# A minibinder against a DUF4968 domain-containing protein

The target was a DUF4968 domain-containing protein from Bacteroidota.

Target sequence: MSNSLRLRFVTDSCLLVVKKNGKMVVLYTPFRVLTIVPVEGLTIHTQVYVDAVFHHQQYKLCFLINGKLYPYNYFQINVSF

Starting binder: SDGLSPEERELVEFQANEAEKVIREVPRKTARRIARVMVRLMARKSPRMARALGRRIRRAMAAQ

Predicted starting complex, target first:
């Protein structure tokens, strides 16, 4: 359930996930995400591991997956907290 | 001197700018909690960088 989650880059080894109510969780690499976009190198609707997180001026965040960088919004982050 | 490399300073500056966005987007108490977590996470990587980040965030909070 994605309920107005906000993602904040901190370091390449973690991702801070914040709800509007102030609750937060830290995801440490490697962490799983669900592919929601059909792109070369990834199978849609599958779980893949994010090995590192990078900020990007254009895409805001990019995820390193299997040695390639992808914009973070190609994925769904499923956290329950 | 704060003892940070140019690369470390750039990362601290980027994170401070991200924290300033948080300060503007959420209630003040929530912003303080998030900023504290950001500093704590940075400290796992470099205590020196975390101190620099903490100083920048405190300055941004005071300017609000």
């Amino acid at each position: 359930m994605s309920n107005s989650l906000r993602l904040r880059f901190v370091t390449d080894s973690c991702l801070l996930v914040v709800k509007k109510n102030g609750k937060m969780v830290v995801l440490y690499t490697p962490f799983r995400v669900l592919t929601i976009v059909p792109v070369e190198g990834l199978t849609i609707h599958t779980q893949v591991y994010v090995d590192a997180v990078f900020h990007h001026q254009q895409y805001k965040l990019c995820f390193l997956i299997n040695g390639k960088l992808y914009p973070y919004n190609y994925f769904q982050i499923n956290v329950s907290f | 001197s704060d003892g940070l490399s140019p690369e470390e300073r750039e990362l601290v500056e980027f994170q401070a700018n991200e924290a300033e966005k948080v300060i503007r987007e959420v209630p003040r108490k929530t912003a303080r909690r998030i900023a504290r977590v950001m500093v704590r996470l940075m400290a796992r990587k470099s205590p020196r960088m975390a101190r620099a980040l903490g100083r920048r965030i405190r300055r941004a909070m005071a300017a609000q």

All structures and binding effects here were computed, not measured, and may be mistaken.

## The contact faces of the two helices

The first mutant carried Leu41→Gln in binder helix 2, where the leucine had rested against the target's Cys14, Val26 and Tyr28. In silico, the substitution lowered affinity, and the starting design remained the current lead. No reliable bound structure emerged, but an amide was probably a poor partner for this largely nonpolar patch of strand.

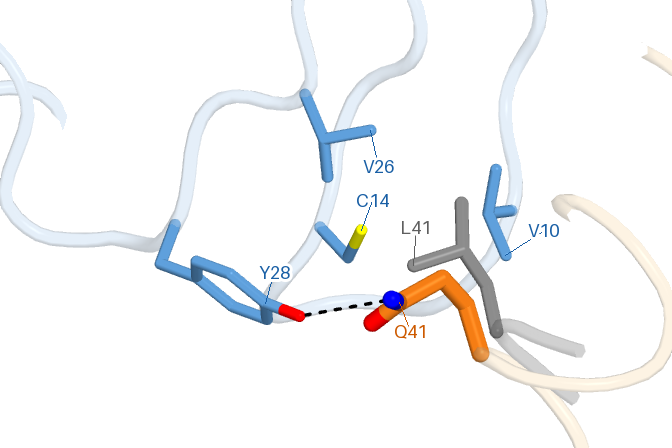
Leu41→Gln beside target Val10, Cys14, Val26 and Tyr28, with the old side chain gray, the new one orange and target residues blue. The close-ups each come from a single predicted structure, whose polar contacts are dashed; a bond that most other predictions lack is treated as absent in the text.

Next came Phe14→Ser with Met38→Leu. Phe14, in helix 1, had lain against target Phe9 and His55, while Met38, in helix 2, only grazed target Leu16. Binding-wise, the double mutant was predicted to be impaired. Its placement was uncertain. Loss of the aromatic ring seemed the likelier cause, though neither substitution was tested alone.

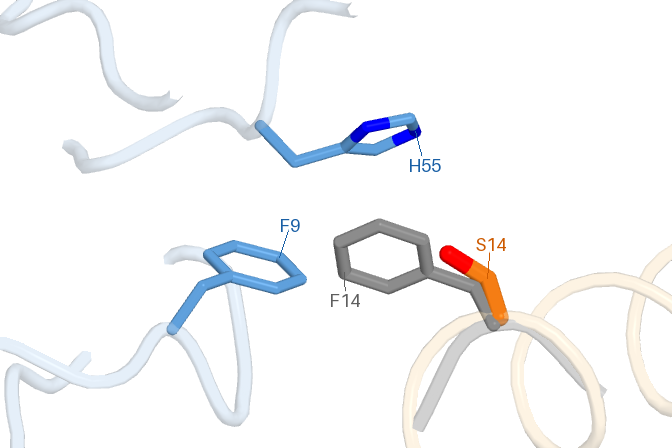
Phe14→Ser, overlaid on the earlier pose, with target Phe9 and His55.

Gln15→Arg replaced a helix 1 residue that touched target loop residues Phe9 and Val10 and hydrogen-bonded to the Val10 backbone. With arginine in place, the binder was expected to underperform the current lead. The new contacts could not be assigned, but a long, charged side chain may have been unable to reproduce the amide's close fit to the backbone.

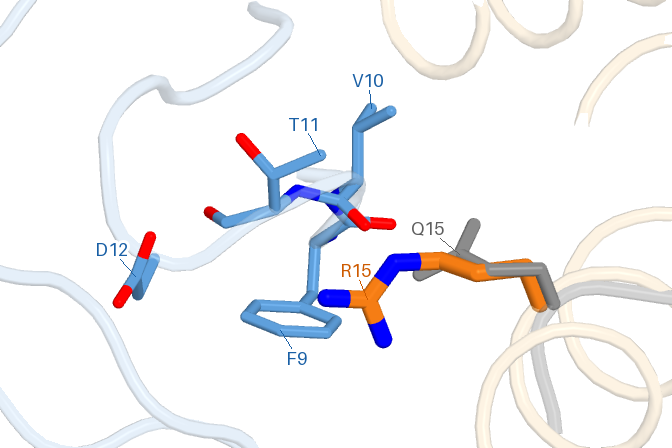
Gln15→Arg, overlaid on the earlier pose, near target Phe9, Val10, Thr11 and Asp12.

Pro6→Lys was paired with Arg44→Glu. Pro6, in helix 1, had no persistent target contact, and Arg44, in helix 2, merely brushed target Tyr28. The pair raised the computed affinity, and this mutant became the current lead. Lys6 found no regular partner either, but Glu44 settled against Tyr28 and hydrogen-bonded to it. A carboxylate is a good acceptor for a tyrosine hydroxyl, which offered a plausible explanation, although an effect of replacing the proline could not be excluded.

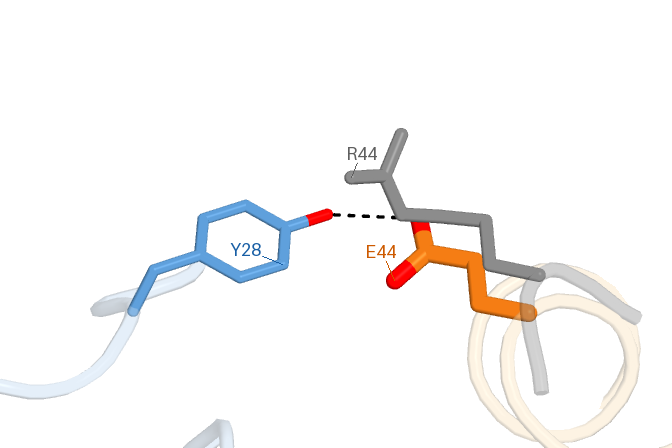
Arg44→Glu beside target Tyr28.

## Target Arg8 and the nonpolar strand surface

Glu18→Arg reversed the charge of a helix 1 residue that formed a salt bridge with target Arg8. Predicted binding was impaired. The model gave no dependable complex, but the likely problem was that an attraction had been exchanged for repulsion between positive charges.

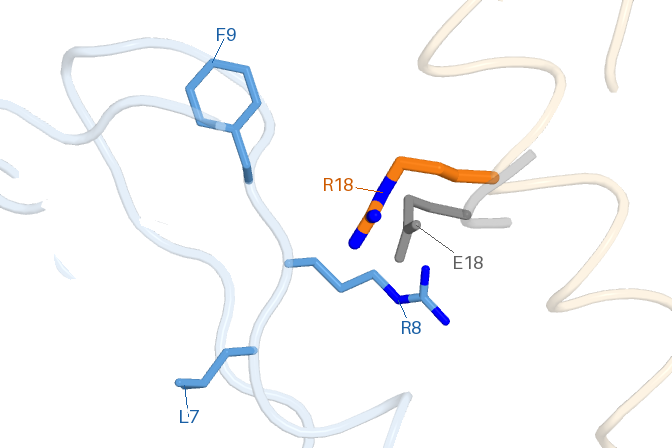
Glu18→Arg near target Leu7, Arg8 and Phe9.

Leu41→Arg returned to the leucine, which in the current lead touched target Val10, Cys14 and Val26. With this substitution, the binder was predicted to fall far behind that lead. It could not be placed with confidence. Burying a charge among nonpolar side chains is costly, and arginine's length probably added to the difficulty.

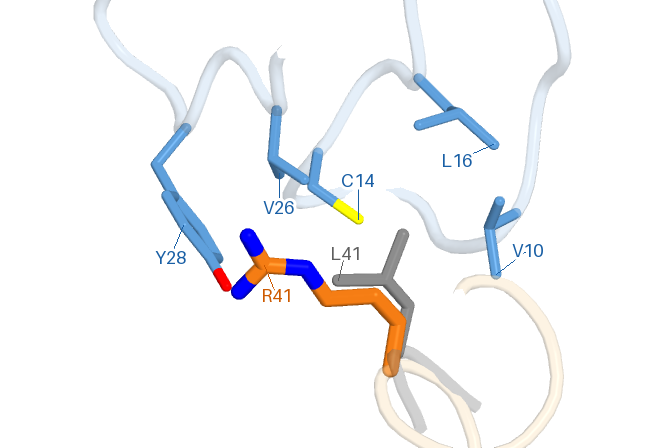
Leu41→Arg, overlaid on the earlier pose, with target Val10, Cys14, Leu16, Val26 and Tyr28.

One turn earlier in helix 2, Val37→Phe enlarged a residue seated against target Leu16 and Met24. In silico, affinity dropped sharply. The bound arrangement was unresolved. Since both side chains are hydrophobic, the likeliest reading was that a ring did not fit the space valine had filled.

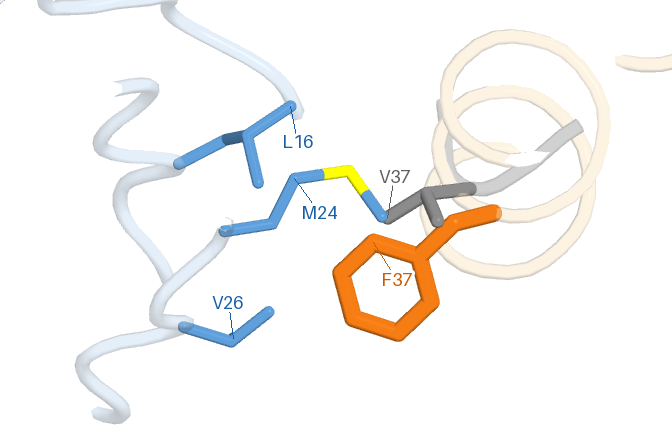
Val37→Phe beside target Leu16, Met24 and Val26.

Glu18→Asp shortened the binder's salt-bridge partner for target Arg8 by a methylene. In terms of modelled binding, the mutant was improved, and it became the current lead. Asp18 kept the salt bridge and also lay against the arginine. The shorter acid may have held its charge in position with less flexibility to lose on binding.

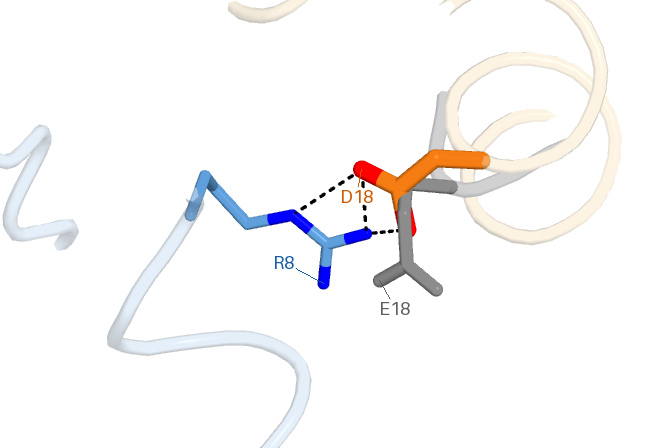
Glu18→Asp beside target Arg8.

Asp18→Asn then exchanged that acid, paired with target Arg8, for a neutral amide of almost the same shape. With asparagine there, the binder was expected to trail the current lead. Residue 18 no longer held any lasting target contact, and binder Leu11 lost its packing against target Phe9. This suggested that the charge mattered, perhaps helping to seat more of helix 1.

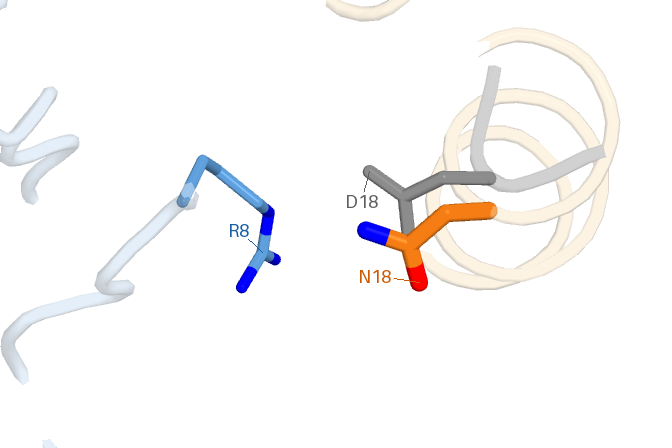
Asp18→Asn near target Arg8.

The next mutant combined Met38→Leu with Leu41→Phe. Met38 had skimmed target Val10 and Leu16, whereas Leu41 nestled among Val10, Cys14, Val26 and Tyr28. Together, the substitutions greatly lowered the calculated affinity. No trustworthy complex was obtained. Crowding by the ring was plausible, but this mutant could not separate the two effects.

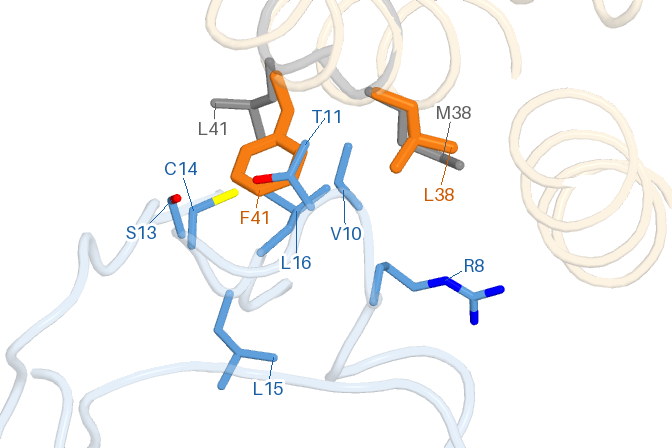
Leu41→Phe and Met38→Leu, overlaid on the earlier pose, with target residues including Val10, Cys14 and Leu16.

On helix 1, Phe14→Tyr added a hydroxyl to the ring facing target Phe9 and His55, while Asp18→Gln neutralized the partner of target Arg8. Binding-wise, this mutant was predicted to be severely impaired. Its contacts could not be read, but the earlier asparagine result cast suspicion on the missing negative charge.

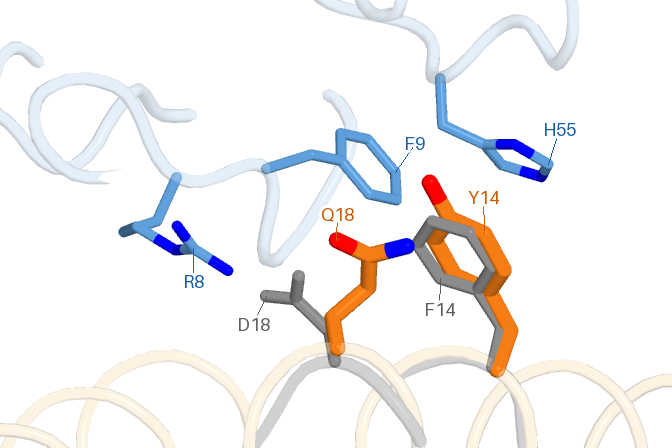
Phe14→Tyr and Asp18→Gln, overlaid on the earlier pose, with target Arg8, Phe9 and His55.

Leu41→Phe was then made alone, at the site bounded by target Val10, Cys14, Val26 and Tyr28. With phenylalanine in place, modelled binding fell far short of the current lead. Again there was no convincing bound structure. The ring was thus enough for a large loss without Met38→Leu, probably because it was too broad and rigid for this site.

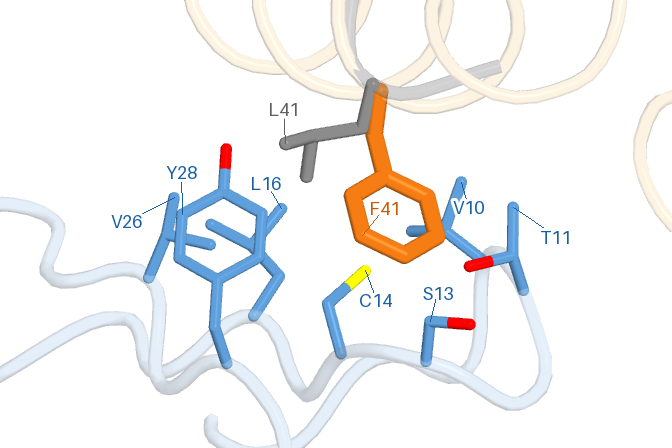
Leu41→Phe, overlaid on the earlier pose, with target residues including Val10, Cys14, Val26 and Tyr28.

Asp18→Trp came with Met38→Pro, replacing the acid bridged to target Arg8 and the methionine lightly touching target Val10 and Leu16. In silico, the pair cut affinity steeply. The binder's position was indeterminate. Tryptophan cannot form the salt bridge and proline tends to disrupt a helix, so either or both could have been responsible.

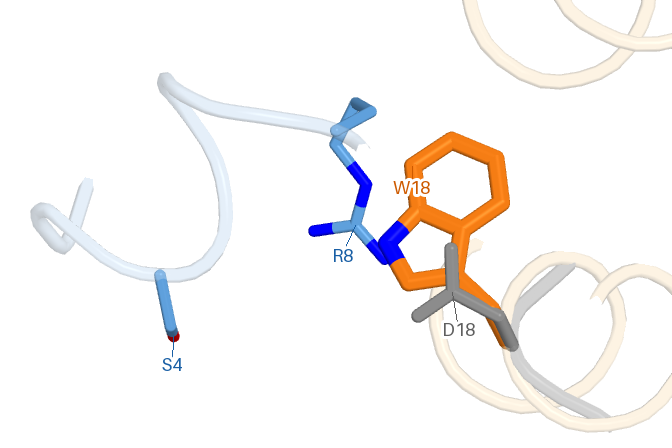
Asp18→Trp, overlaid on the earlier pose, near target Ser4 and Arg8.

## Helix 1 along target Arg8 to Val10

Gln15→Asn shortened an amide that, in the current lead, touched target Phe9 and Val10 and hydrogen-bonded to the backbone of each. Predicted binding was greatly improved, and the mutant became the current lead. Asn15 retained only the packing and backbone hydrogen bond with Val10, and binder Lys45 lost a hydrogen bond to target Ser13. The contacts therefore did not explain the gain. Possibly the shorter amide reached the loop with less strain.

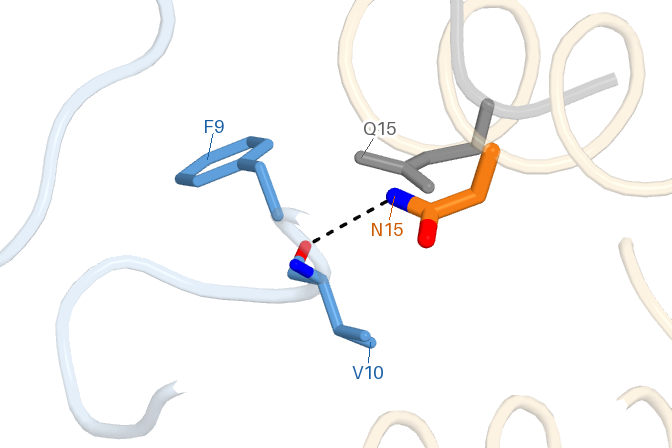
Gln15→Asn beside target Phe9 and Val10.

Ala16→Leu was combined with Asp18→Glu. Ala16 had no consistent target contact, and Asp18 was bridged to target Arg8. With both in place, the binder was expected to underperform the current lead by a wide margin. Leu16 gained no stable contact and Glu18 kept the bridge, leaving no obvious cause. The direction agreed with the earlier preference for aspartate, but the bulkier leucine may also have contributed.

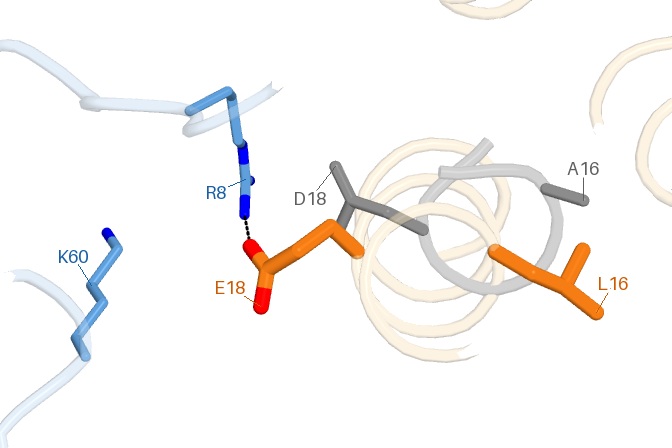
Asp18→Glu and Ala16→Leu with target Arg8 and Lys60.

## Aliphatic and aromatic packing sites

Ile34→Met altered a helix 2 residue resting on target Val18 and Met24. The substitution lowered the computed affinity. Met34 still touched Met24 but no longer Val18, suggesting that isoleucine's branched shape covered this surface better than a flexible, unbranched chain.

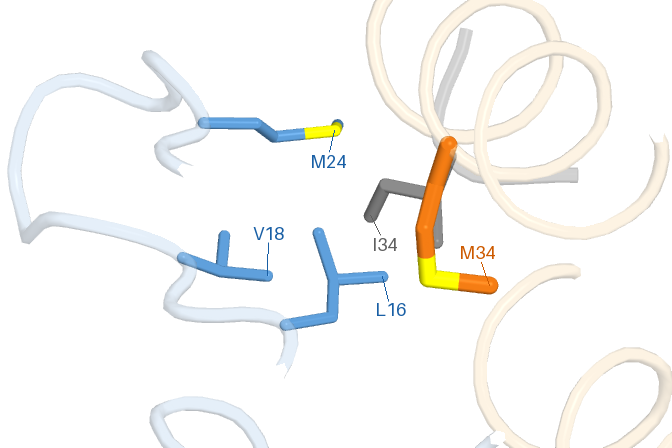
Ile34→Met beside target Leu16, Val18 and Met24.

Leu41→Met put the same side chain in place of the leucine contacting target Val10, Cys14, Val26 and Tyr28. As for binding, the mutant was modelled as heavily impaired. Met41 kept Val10, Cys14 and Val26 but traded Tyr28 for Leu16, and binder Lys45 lost its salt bridge with target Asp12. Given the glutamine, arginine and phenylalanine results, the site seemed to select leucine's shape as well as its hydrophobicity.

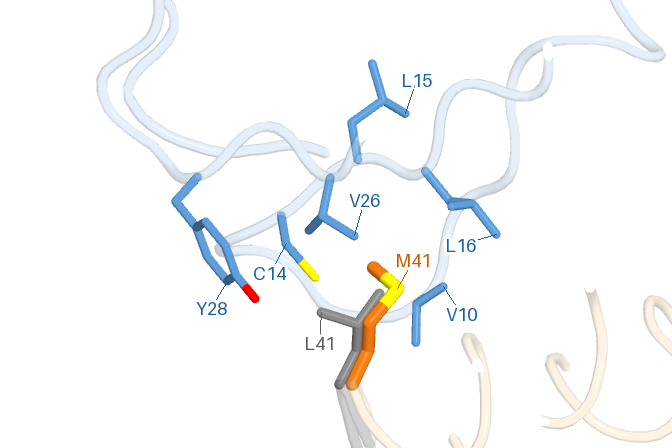
Leu41→Met with target Val10, Cys14, Leu15, Leu16, Val26 and Tyr28.

Phe14→Tyr, now on its own, modified the ring lying against target Phe9 and His55. With tyrosine in place, the binder was predicted to roughly match the current lead, which was retained. Tyr14 touched the same residues, so the hydroxyl seemed to be tolerated. That pointed to Asp18→Gln as the liability in the earlier double mutant, although position 15 had changed in between.

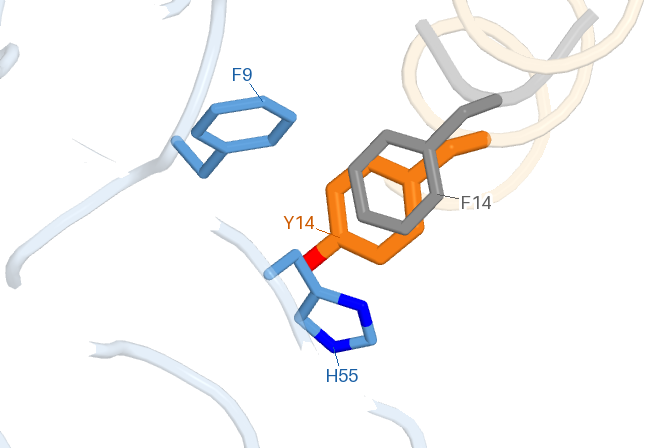
Phe14→Tyr beside target Phe9 and His55.

## The whole interface

The best design carried Pro6→Lys, Gln15→Asn, Glu18→Asp and Arg44→Glu. It was predicted to bind far better than the starting design, with a confidently modelled interface.

Final binder: SDGLSKEERELVEFNANDAEKVIREVPRKTARRIARVMVRLMAEKSPRMARALGRRIRRAMAAQ

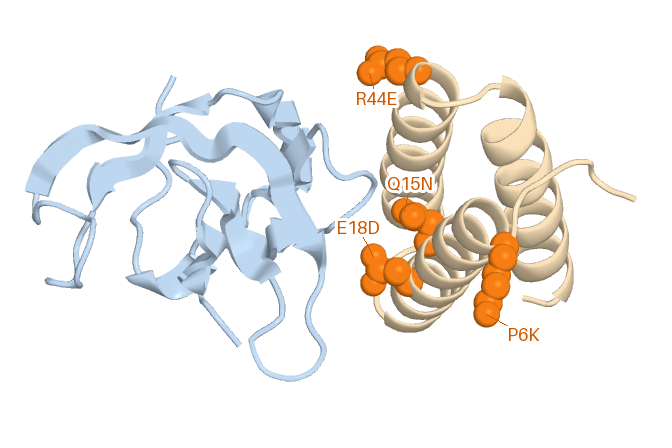
The final complex, with the target pale blue, the binder pale orange and side chains that differ from the start as orange spheres.

On binder helix 1, the predictions favored short polar side chains: asparagine at 15 for the backbone of target Val10, and aspartate at 18 for target Arg8. Either phenylalanine or tyrosine served at 14 against target Phe9 and His55. Binder Leu11, Val22 and Glu25, never varied, met target Phe9, Arg8 and Arg6 respectively.

On helix 2, they favored branched aliphatic residues over the target's strands: Ile34 on Val18 and Met24, Val37 on Leu16 and Met24, and Leu41 among Val10, Cys14, Val26 and Tyr28. Glu44, introduced only together with Lys6, supplied a hydrogen bond to target Tyr28. Among the untested binder positions, Arg33 engaged target Gly22 and Met24, Met42 and Lys45 touched target Thr11, and Lys45 paired with target Asp12.

The predictions argued against neutralizing or reversing the charge at 18, and against arginine at 15, methionine at 34, phenylalanine at 37 and every replacement tried at 41. Overall, they favored closely fitted hydrophobic side chains flanked by well-placed polar ones, with no reward for added bulk.